# A Basic Helical Face and Its Binder: A Case Study in Recognition

## The starting complex

The target is the N-terminal domain of a gammaproteobacterial phenylalanine-tRNA ligase, the enzyme that attaches phenylalanine to its tRNA.

Target sequence: MASASHTEMIASVTDQAVAEVDAAQNEAQLDSVRVRYLGRKGLLTAKLKSIGDLPEAKRREFGAAVNAAKSVLTARIESQLLTLQRVSRASALASESVDVTLPGRRNDRGGVHPVTRTGATN

The binder is an 85-residue helical miniprotein.

Starting binder sequence: DDDDDDDIFDRFIRILDDDDDTPAGARRAAQKINQLLQEDGDDDTFHALAQLAFDAIAAEAKNPADRALFYSLAEDAFDRYLRRQ

Modelled complex:
């Protein structure tokens, strides 16, 4: 197995990245985290740059560890994106509920479904 | 060719370190990686690195079509590794 210090560094960067993903409050912050860790100059990608100094057998093990960490982080980013989109929609609805300037809410002709707006009422 | 001064991994790292963040720069980086694969693509470790490099370029892409292209290149690099085994 590659030395524990390499595996520990990958795990540490991944844990830090996951914490930042979970702390992101909007899609722009989430995108910044994605680039900061996974982009060409990202902190996780930077660990890859050490791979060229290793013997071939150690390169494979190290590359696999980095790739696995990248898969975990990508999955976490996707999950957080869905959460943020759901929160954003809920916040917009709550804001609309507090503001009652819209008469009759939504009439049936102008429903929220894109398809019903053009065919259902006329 | 044995122990060349311009190691393929050093060339790979220089491509990743390019500061051109534009979409054209990202496509150029991907083209350079593909060129390296054609020149010295028999190294199994390099196919894995090429996959990771394409994924890194995809992570930066803001255009969904570009992102899909770079992920597809990553998949192709990994598939080439599997077929050679």
């Amino acid at each position: 197995m590659a030395s524990a210090s390499h595996t520990e560094m990958i795990a540490s960067v991944t844990d830090q990245a996951v914490a930042e993903v979970d702390a992101a409050q909007n899609e722009a912050q989430l995108d910044s985290v994605r680039v900061r860790y996974l982009g060409r100059k990202g902190l996780l990608t930077a660990k890859l740059k050490s791979i060229g100094d290793l013997p071939e057998a150690k390169r494979r093990e190290f590359g696999a560890a980095v790739n696995a960490a990248k898969s975990v982080l990508t999955a976490r980013i996707e999950s957080q994106l869905l959460t943020l989109q759901r929160v954003s929609r809920a916040s917009a609805l709550a804001s609309e509920s507090v503001d009652v300037t819209l008469p009759g809410r939504r009439n049936d002709r102008g429903g929220v479904h894109p398809v019903t707006r053009t065919g259902a009422t006329n | 060719d044995d122990d060349d001064d311009d190691d393929i991994f050093d060339r790979f790292i220089r491509i990743l370190d390019d500061d051109d963040d534009t979409p054209a720069g990202a496509r150029r980086a991907a083209q350079k990686i593909n060129q390296l694969l054609q020149e010295d693509g028999d190294d199994d470790t390099f196919h894995a690195l090429a996959q990771l490099a394409f994924d890194a370029i995809a992570a930066e892409a803001k255009n969904p079509a570009d992102r899909a292209l770079f992920y597809s290149l990553a998949e192709d690099a990994f598939d080439r590794y599997l077929r050679r085994q």

All the structures here are models, and every verdict on binding is a computed estimate drawn from predicted interfaces, not a measurement.

The binder sits on a largely helical surface rich in positive charge. Its helix 1 lays Phe9, Ile13 and Leu16 against the target's Gly52, Arg59, Lys49 and Arg40, while Asp17 pairs with the target's Lys49. The loop that follows offers acids to Arg40 and Lys41. Helix 3 supplies the broadest contact: Leu52 and Asp55 meet the target's Lys70, and Ala56, Ile57 and Glu60 gather around its Arg40. Helix 4 contributes little, and its Arg67 lies close to the target's Arg34, like charge against like.

## The acidic loop and the middle of helix 3

The first mutant carries D20E. In the loop after helix 1, Asp20 uses its backbone to hydrogen-bond the target's Arg40. The mutant is predicted to bind about as well as the starting design, which remains the incumbent. Glu20 keeps the same backbone bond, and the acidic charge is unchanged, which probably explains the small effect.

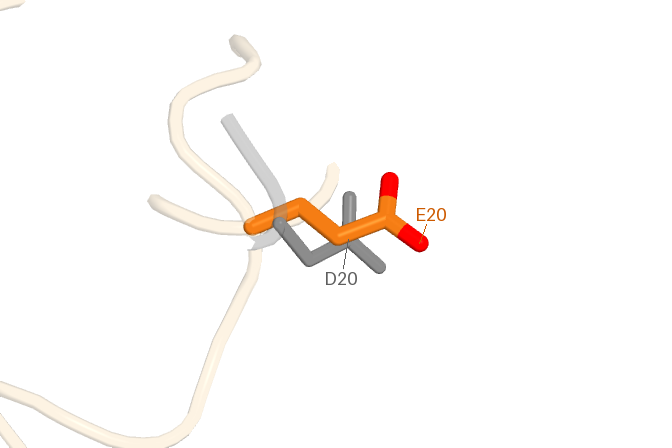
Close-up of D20E, with the old side chain in gray and the new one in orange; target residues would be blue, but none is close enough to be drawn. Throughout, dashed lines are the polar contacts of just the one model drawn; only those that persist from model to model count as bonds in the text.

Next comes A48M, on helix 3. Ala48 has no steady contact with the target. The mutant is a better predicted binder and becomes the incumbent. Met48 now rests against the target's Arg60 and Gly63, so the likely benefit is extra nonpolar surface where alanine was too short to reach.

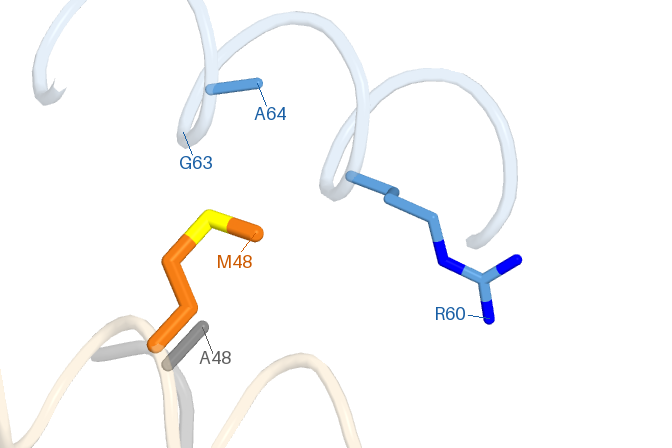
Close-up of A48M beside the target's Arg60, Gly63 and Ala64.

## Helix 1, with a look at helix 4

Three mutations arrive together: F9L, D17P and I57V. In the incumbent, Phe9 lies on the target's Ile51 and Arg59; Asp17 bonds Lys41 through its backbone and forms a salt bridge with Lys49; Ile57 covers Arg40. The mutant underperforms in silico and is set aside. Leu9 makes only marginal contact with Gly52 and Arg59, Pro17 touches Lys41 but loses the salt bridge, and Val57 still covers Arg40. Lost aromatic surface and lost charge pairing may both matter, but the mutations cannot be separated.

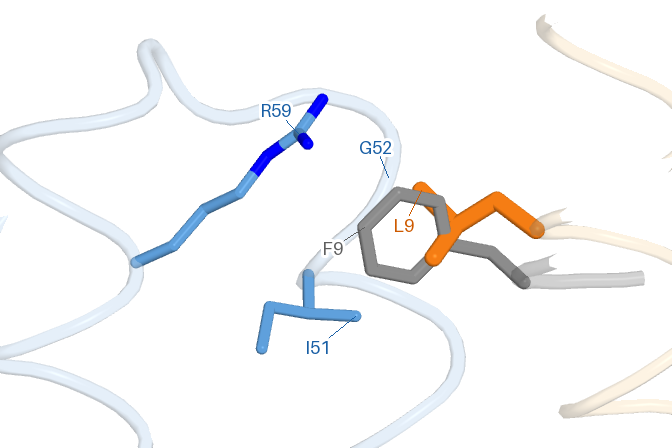
Close-up of F9L near the target's Ile51, Gly52 and Arg59.

D76E falls on helix 4, where Asp76 has no steady contact with the target. Predicted binding is essentially level, and the incumbent stays. Glu76 makes no steady contact either, so a neutral result is unsurprising.

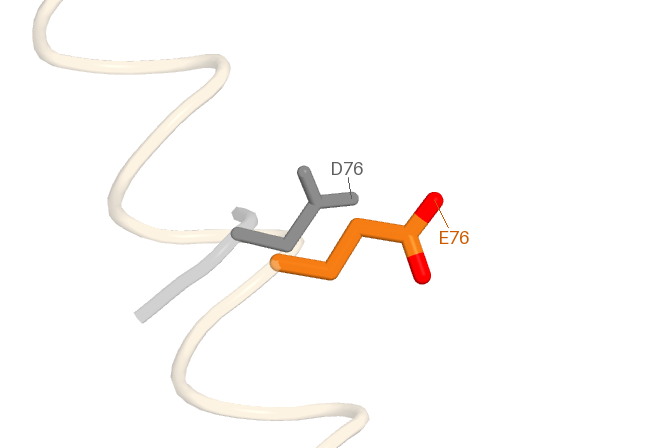
Close-up of D76E, with no target residue close enough to be drawn.

F9H returns to the start of helix 1, where Phe9 covers the target's Ile51 and Arg59. This mutant is also predicted to be on a par with the incumbent, which is kept. His9 covers the same two residues, perhaps because it too presents a flat aromatic ring.

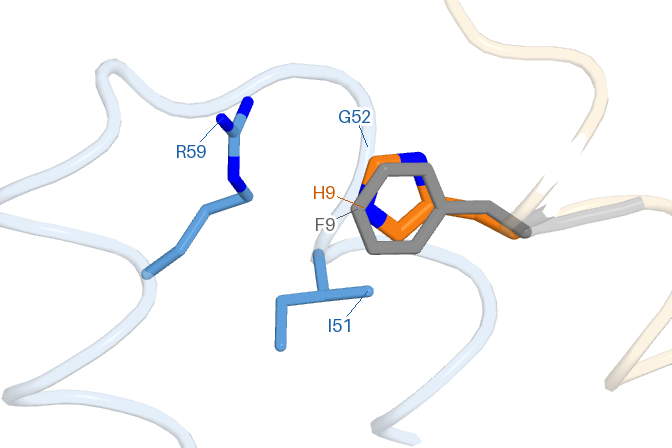
Close-up of F9H beside the target's Ile51, Gly52 and Arg59.

I15S lies on the same helix, at a residue that only grazes the target's Arg40. The prediction barely moves, and the incumbent stands. Ser15 has no steady contact. Nearby, Phe12 gains contact with the target's Leu48, while Asp19 exchanges its salt bridge with Lys41 for a backbone hydrogen bond to Arg40. With so little contact at position 15 to begin with, there was probably little to lose.

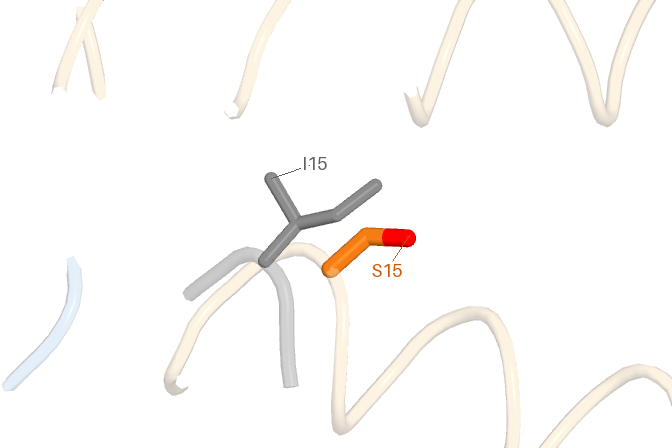
Close-up of I15S, with no target residue close enough to be drawn.

## Around the target's Arg40

D20P puts proline at the loop position whose backbone bonds the target's Arg40. The outcome is a predicted tie, so Asp20 is retained. Pro20 preserves that backbone bond. Asp19 loses its salt bridge with Lys41, but Asp21 gains one with Arg40. The side chain at position 20 therefore seems to matter less than the backbone, which fits the earlier glutamate result.

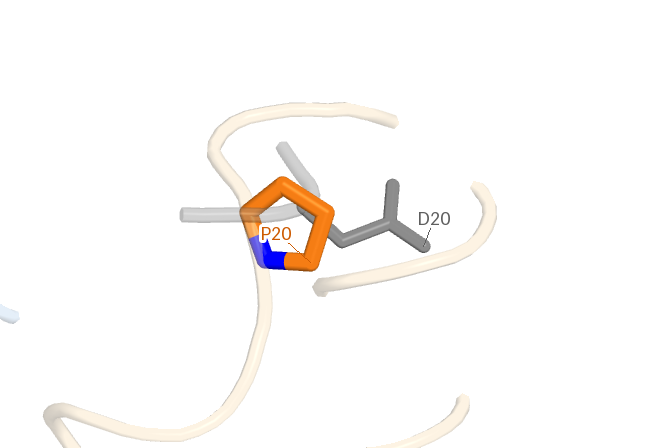
Close-up of D20P, with no target residue close enough to be drawn.

I57Q changes a helix 3 residue whose nonpolar side chain lies on the target's Arg40. The mutant is expected to be a weaker binder, and the incumbent holds. Gln57 still covers Arg40, but Leu16 loses its contact there and Glu60 no longer touches Gly39. A polar amide is probably a poorer partner than isoleucine in this cluster.

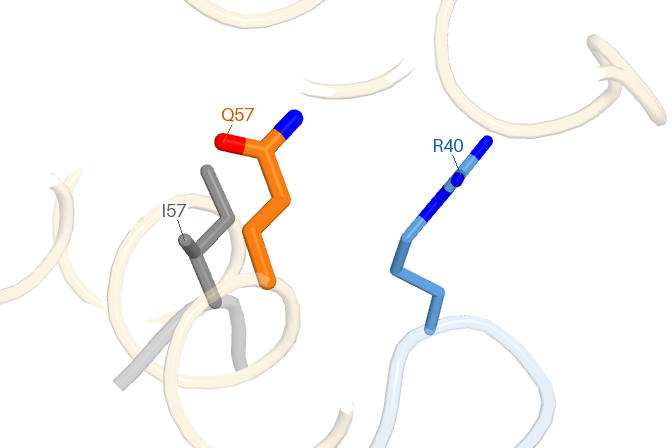
Close-up of I57Q beside the target's Arg40.

L16I, A56Q and E60K are made together. Leu16 and Ala56 both lie against the target's Arg40; Glu60 touches Gly39 and Arg40, and its side chain forms a salt bridge with Arg40 and a hydrogen bond to that residue's backbone. The result is a large predicted loss, and none of the three is kept. The complex can no longer be modelled with confidence, so any new contacts are unknown. Setting lysine near Arg40 replaces attraction with repulsion, a plausible contributor, though the other two mutations may share the blame.

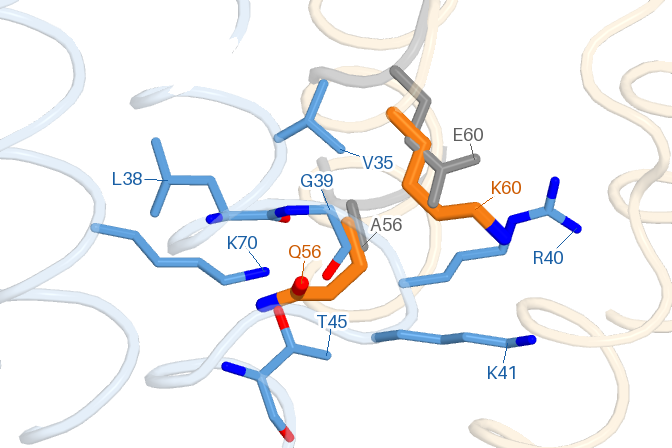
Close-up of E60K and A56Q, laid onto the earlier design's pose, with the target's Val35, Leu38, Gly39, Arg40, Lys41, Thr45 and Lys70.

## From Arg40 to Lys70

D18E sits at the end of helix 1, where Asp18 makes only slight contact with the target's Arg40 and Lys41. The mutant is predicted to match the incumbent, which is retained. Glu18 gains a backbone hydrogen bond to Lys41, and Leu52 reaches Gly63, yet neither change registers as a gain. The charge is the same as before, in keeping with the flat result.

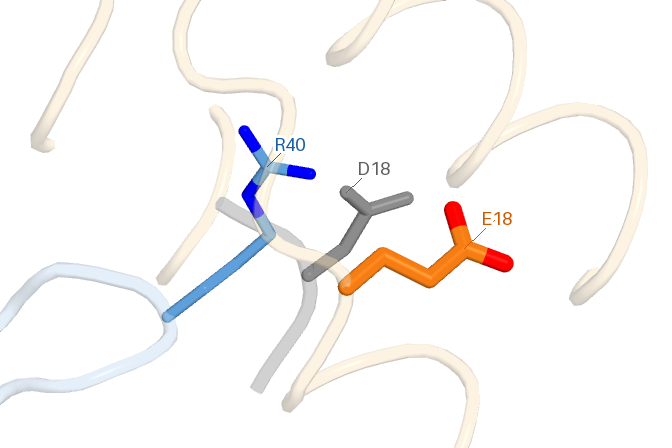
Close-up of D18E near the target's Arg40.

L49F, D55Y and E60L form another triple mutant. Leu49 covers the target's Ile51, Asp55 forms a salt bridge with Lys70, and Glu60 holds Arg40 as described above. In silico it falls far short, and the incumbent is unchanged. No reliable pose emerges to show what the new side chains do. Removing two acids that face basic residues is a likely part of the problem, but L49F cannot be cleared.

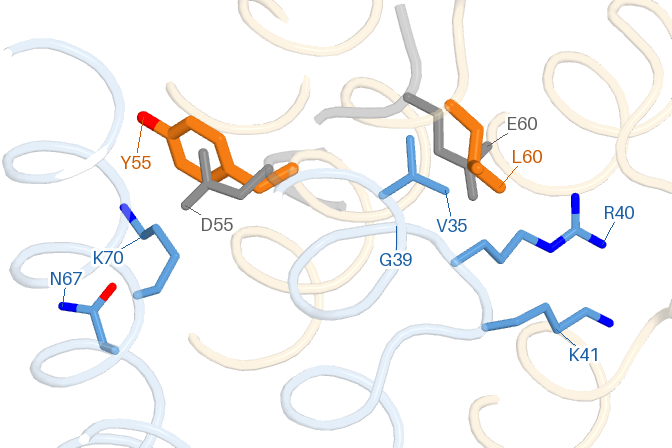
Close-up of E60L and D55Y among the target's Val35, Gly39, Arg40, Lys41, Asn67 and Lys70.

L16E, A56D and F78H come as a set. Leu16 and Ala56 touch the target's Arg40, and Phe78 on helix 4 has a faint contact with Asn67. This mutant is a much poorer predicted binder and is discarded. Its arrangement on the target is too uncertain to read. New acids near Arg40 might look attractive on charge alone, so the loss of nonpolar surface perhaps outweighs them; which mutation dominates is unresolved.

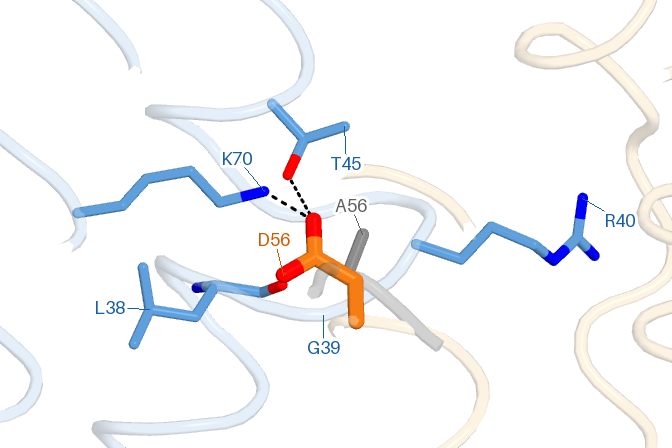
Close-up of A56D with the target's Leu38, Gly39, Arg40, Thr45 and Lys70.

L52M, E60D and R67H are tested jointly. Leu52 covers the target's Leu48, Asn67 and Lys70; Glu60 holds Arg40; Arg67 lies near Arg34, a like charge. A predicted loss follows, and the incumbent survives. Met52 gives up Lys70 for Gly63, Asp60 keeps all of glutamate's listed contacts, and His67 only brushes Arg34. Elsewhere, Leu16 loses Arg40 and Ala59 loses Arg34. These contacts do not show which mutation is responsible.

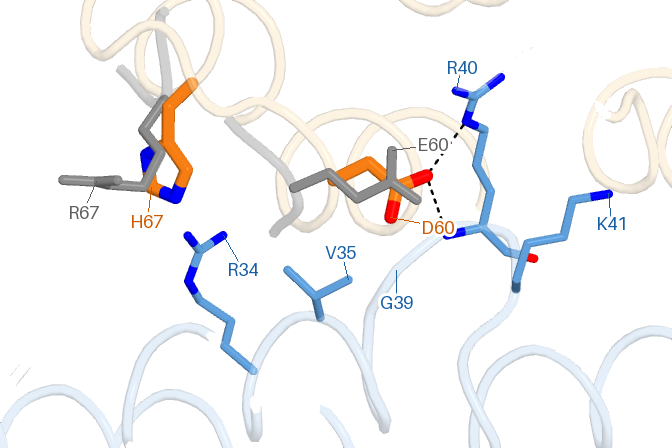
Close-up of E60D and R67H with the target's Arg34, Val35, Gly39, Arg40 and Lys41.

## The Gly63 and Gly52 edges

M48E replaces the methionine that rests on the target's Arg60 and Gly63. The mutant is expected to bind less well, so Met48 stays. Glu48 instead touches Ala64, and its side chain hydrogen-bonds that residue's backbone. The new polar contact probably does not repay the nonpolar surface given up.

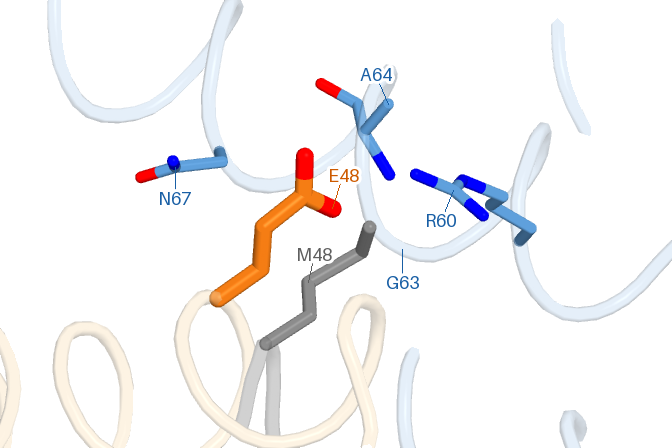
Close-up of M48E beside the target's Arg60, Gly63, Ala64 and Asn67.

D6R lies near the start of helix 1, where Asp6 has no steady contact with the target. The mutant outperforms in silico and becomes the new incumbent. Arg6 touches the target's Gly52 and forms a salt bridge with Asp53. Opposite charge is the simplest explanation: this is an acidic spot on a mostly basic surface.

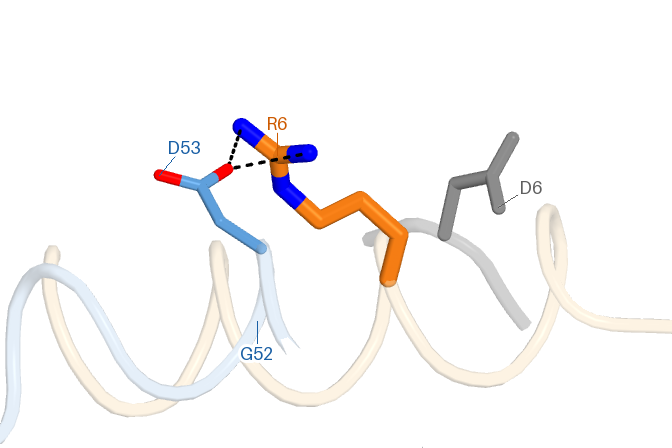
Close-up of D6R beside the target's Gly52 and Asp53.

I13D, M48F and E60W are combined. Ile13 lies on the target's Leu48 and Lys49, Met48 on Gly63 and Ala64, and Glu60 in its familiar place on Arg40. Predicted binding drops sharply, and the incumbent is left as it was. The modelled complex is not dependable enough to reveal replacement contacts. Losing the Glu60 charge pair and the nonpolar contact of Ile13 could both hurt, but their shares are unknown.

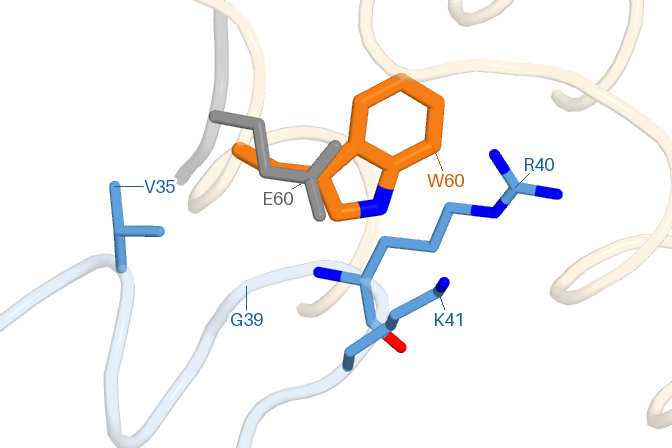
Close-up of E60W near the target's Val35, Gly39, Arg40 and Lys41.

## The nonpolar core and its neighbors

I13W, D44E and L52F are introduced together. Ile13 touches the target's Leu48 and Lys49; Asp44 forms a salt bridge with Arg60; Leu52 covers Leu48, Val66, Asn67 and Lys70. The combination is a predicted gain, and all three mutations are carried forward. Trp13 adds contact with Thr45, and Phe52 adds Gly63. Glu44 keeps its salt bridge and also lies on Arg60, though it comes close to the target's Glu56, a like charge. The larger aromatic surfaces probably help, but no single mutation can claim the gain.

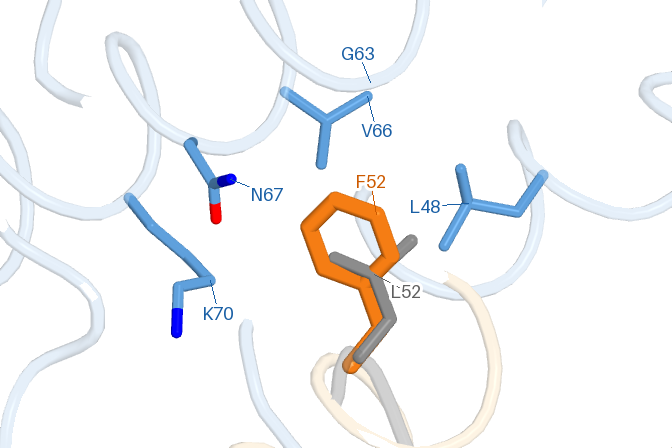
Close-up of L52F, with the old binder laid onto the new pose, near the target's Leu48, Gly63, Val66, Asn67 and Lys70.

A59T is on helix 3, where Ala59 fits against the target's Arg34 and Leu38. The mutant is a poorer predicted binder and is not adopted. Thr59 keeps both contacts and adds Val35, but hydrogen bonds from Thr45 to Arg59 and from Gln51 to Asn67 disappear, as does Phe52's contact with Gly63. The bulkier side chain may disturb the fit more than its own contact repays.

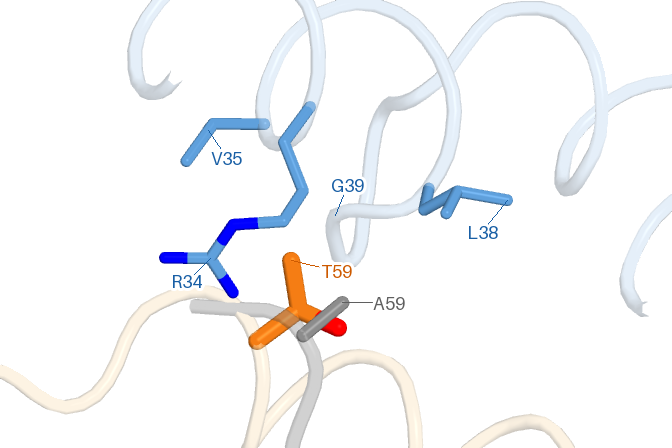
Close-up of A59T beside the target's Arg34, Val35, Leu38 and Gly39.

F9V revisits Phe9, which now lies on the target's Gly52. The mutant underperforms in silico, and Phe9 is kept. Val9 touches both Ile51 and Gly52, so contact is not abolished; the smaller, non-aromatic side chain probably covers less surface.

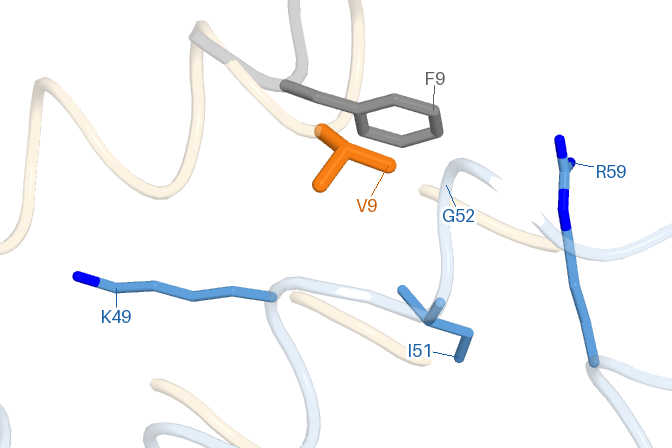
Close-up of F9V near the target's Lys49, Ile51, Gly52 and Arg59.

## The final complex

The overall best is therefore the incumbent carrying D6R, I13W, D44E, A48M and L52F. It is predicted to be a far stronger binder than the starting design, with a confidently modelled interface.

Final binder sequence: DDDDDRDIFDRFWRILDDDDDTPAGARRAAQKINQLLQEDGDDETFHMLAQFAFDAIAAEAKNPADRALFYSLAEDAFDRYLRRQ

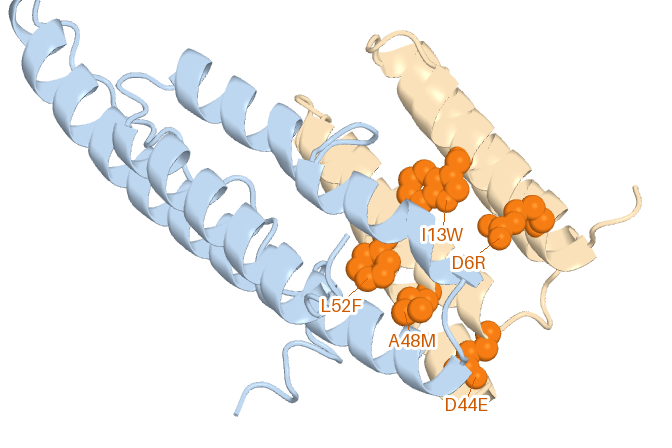
The whole final complex, with the target in pale blue, the binder in pale orange and the side chains that differ from the start as orange spheres.

## What this target wants from a binder

The predictions favor a nonpolar ridge bordered by well-placed charge. On helix 1, position 9 favors an aromatic ring: histidine matches phenylalanine, while valine alone is worse, and leucine appears only in a losing combination. Position 13 accepts tryptophan, and position 52 on helix 3 accepts phenylalanine, within one successful set. Position 48 favors methionine over both alanine and glutamate.

Around the target's Arg40, the predictions favor keeping Leu16, Ala56 and Ile57 nonpolar, with Glu60 supplying the charge. Only the loss from I57Q is isolated; every change at 16, 56 or 60 was made alongside others. Asp17 and Asp55 match the target's Lys49 and Lys70, again without an isolated test. At position 59, small alanine is favored over threonine.

Charge should follow the local surface: acids toward the target's basic residues, but a basic residue at position 6, facing Asp53. Positions 15, 18, 20 and 76 tolerate the single changes tried and offer little leverage. What the predictions advise against is polar substitution in the nonpolar contacts, removal of the acids that face basic residues, and added bulk where the fit is already close.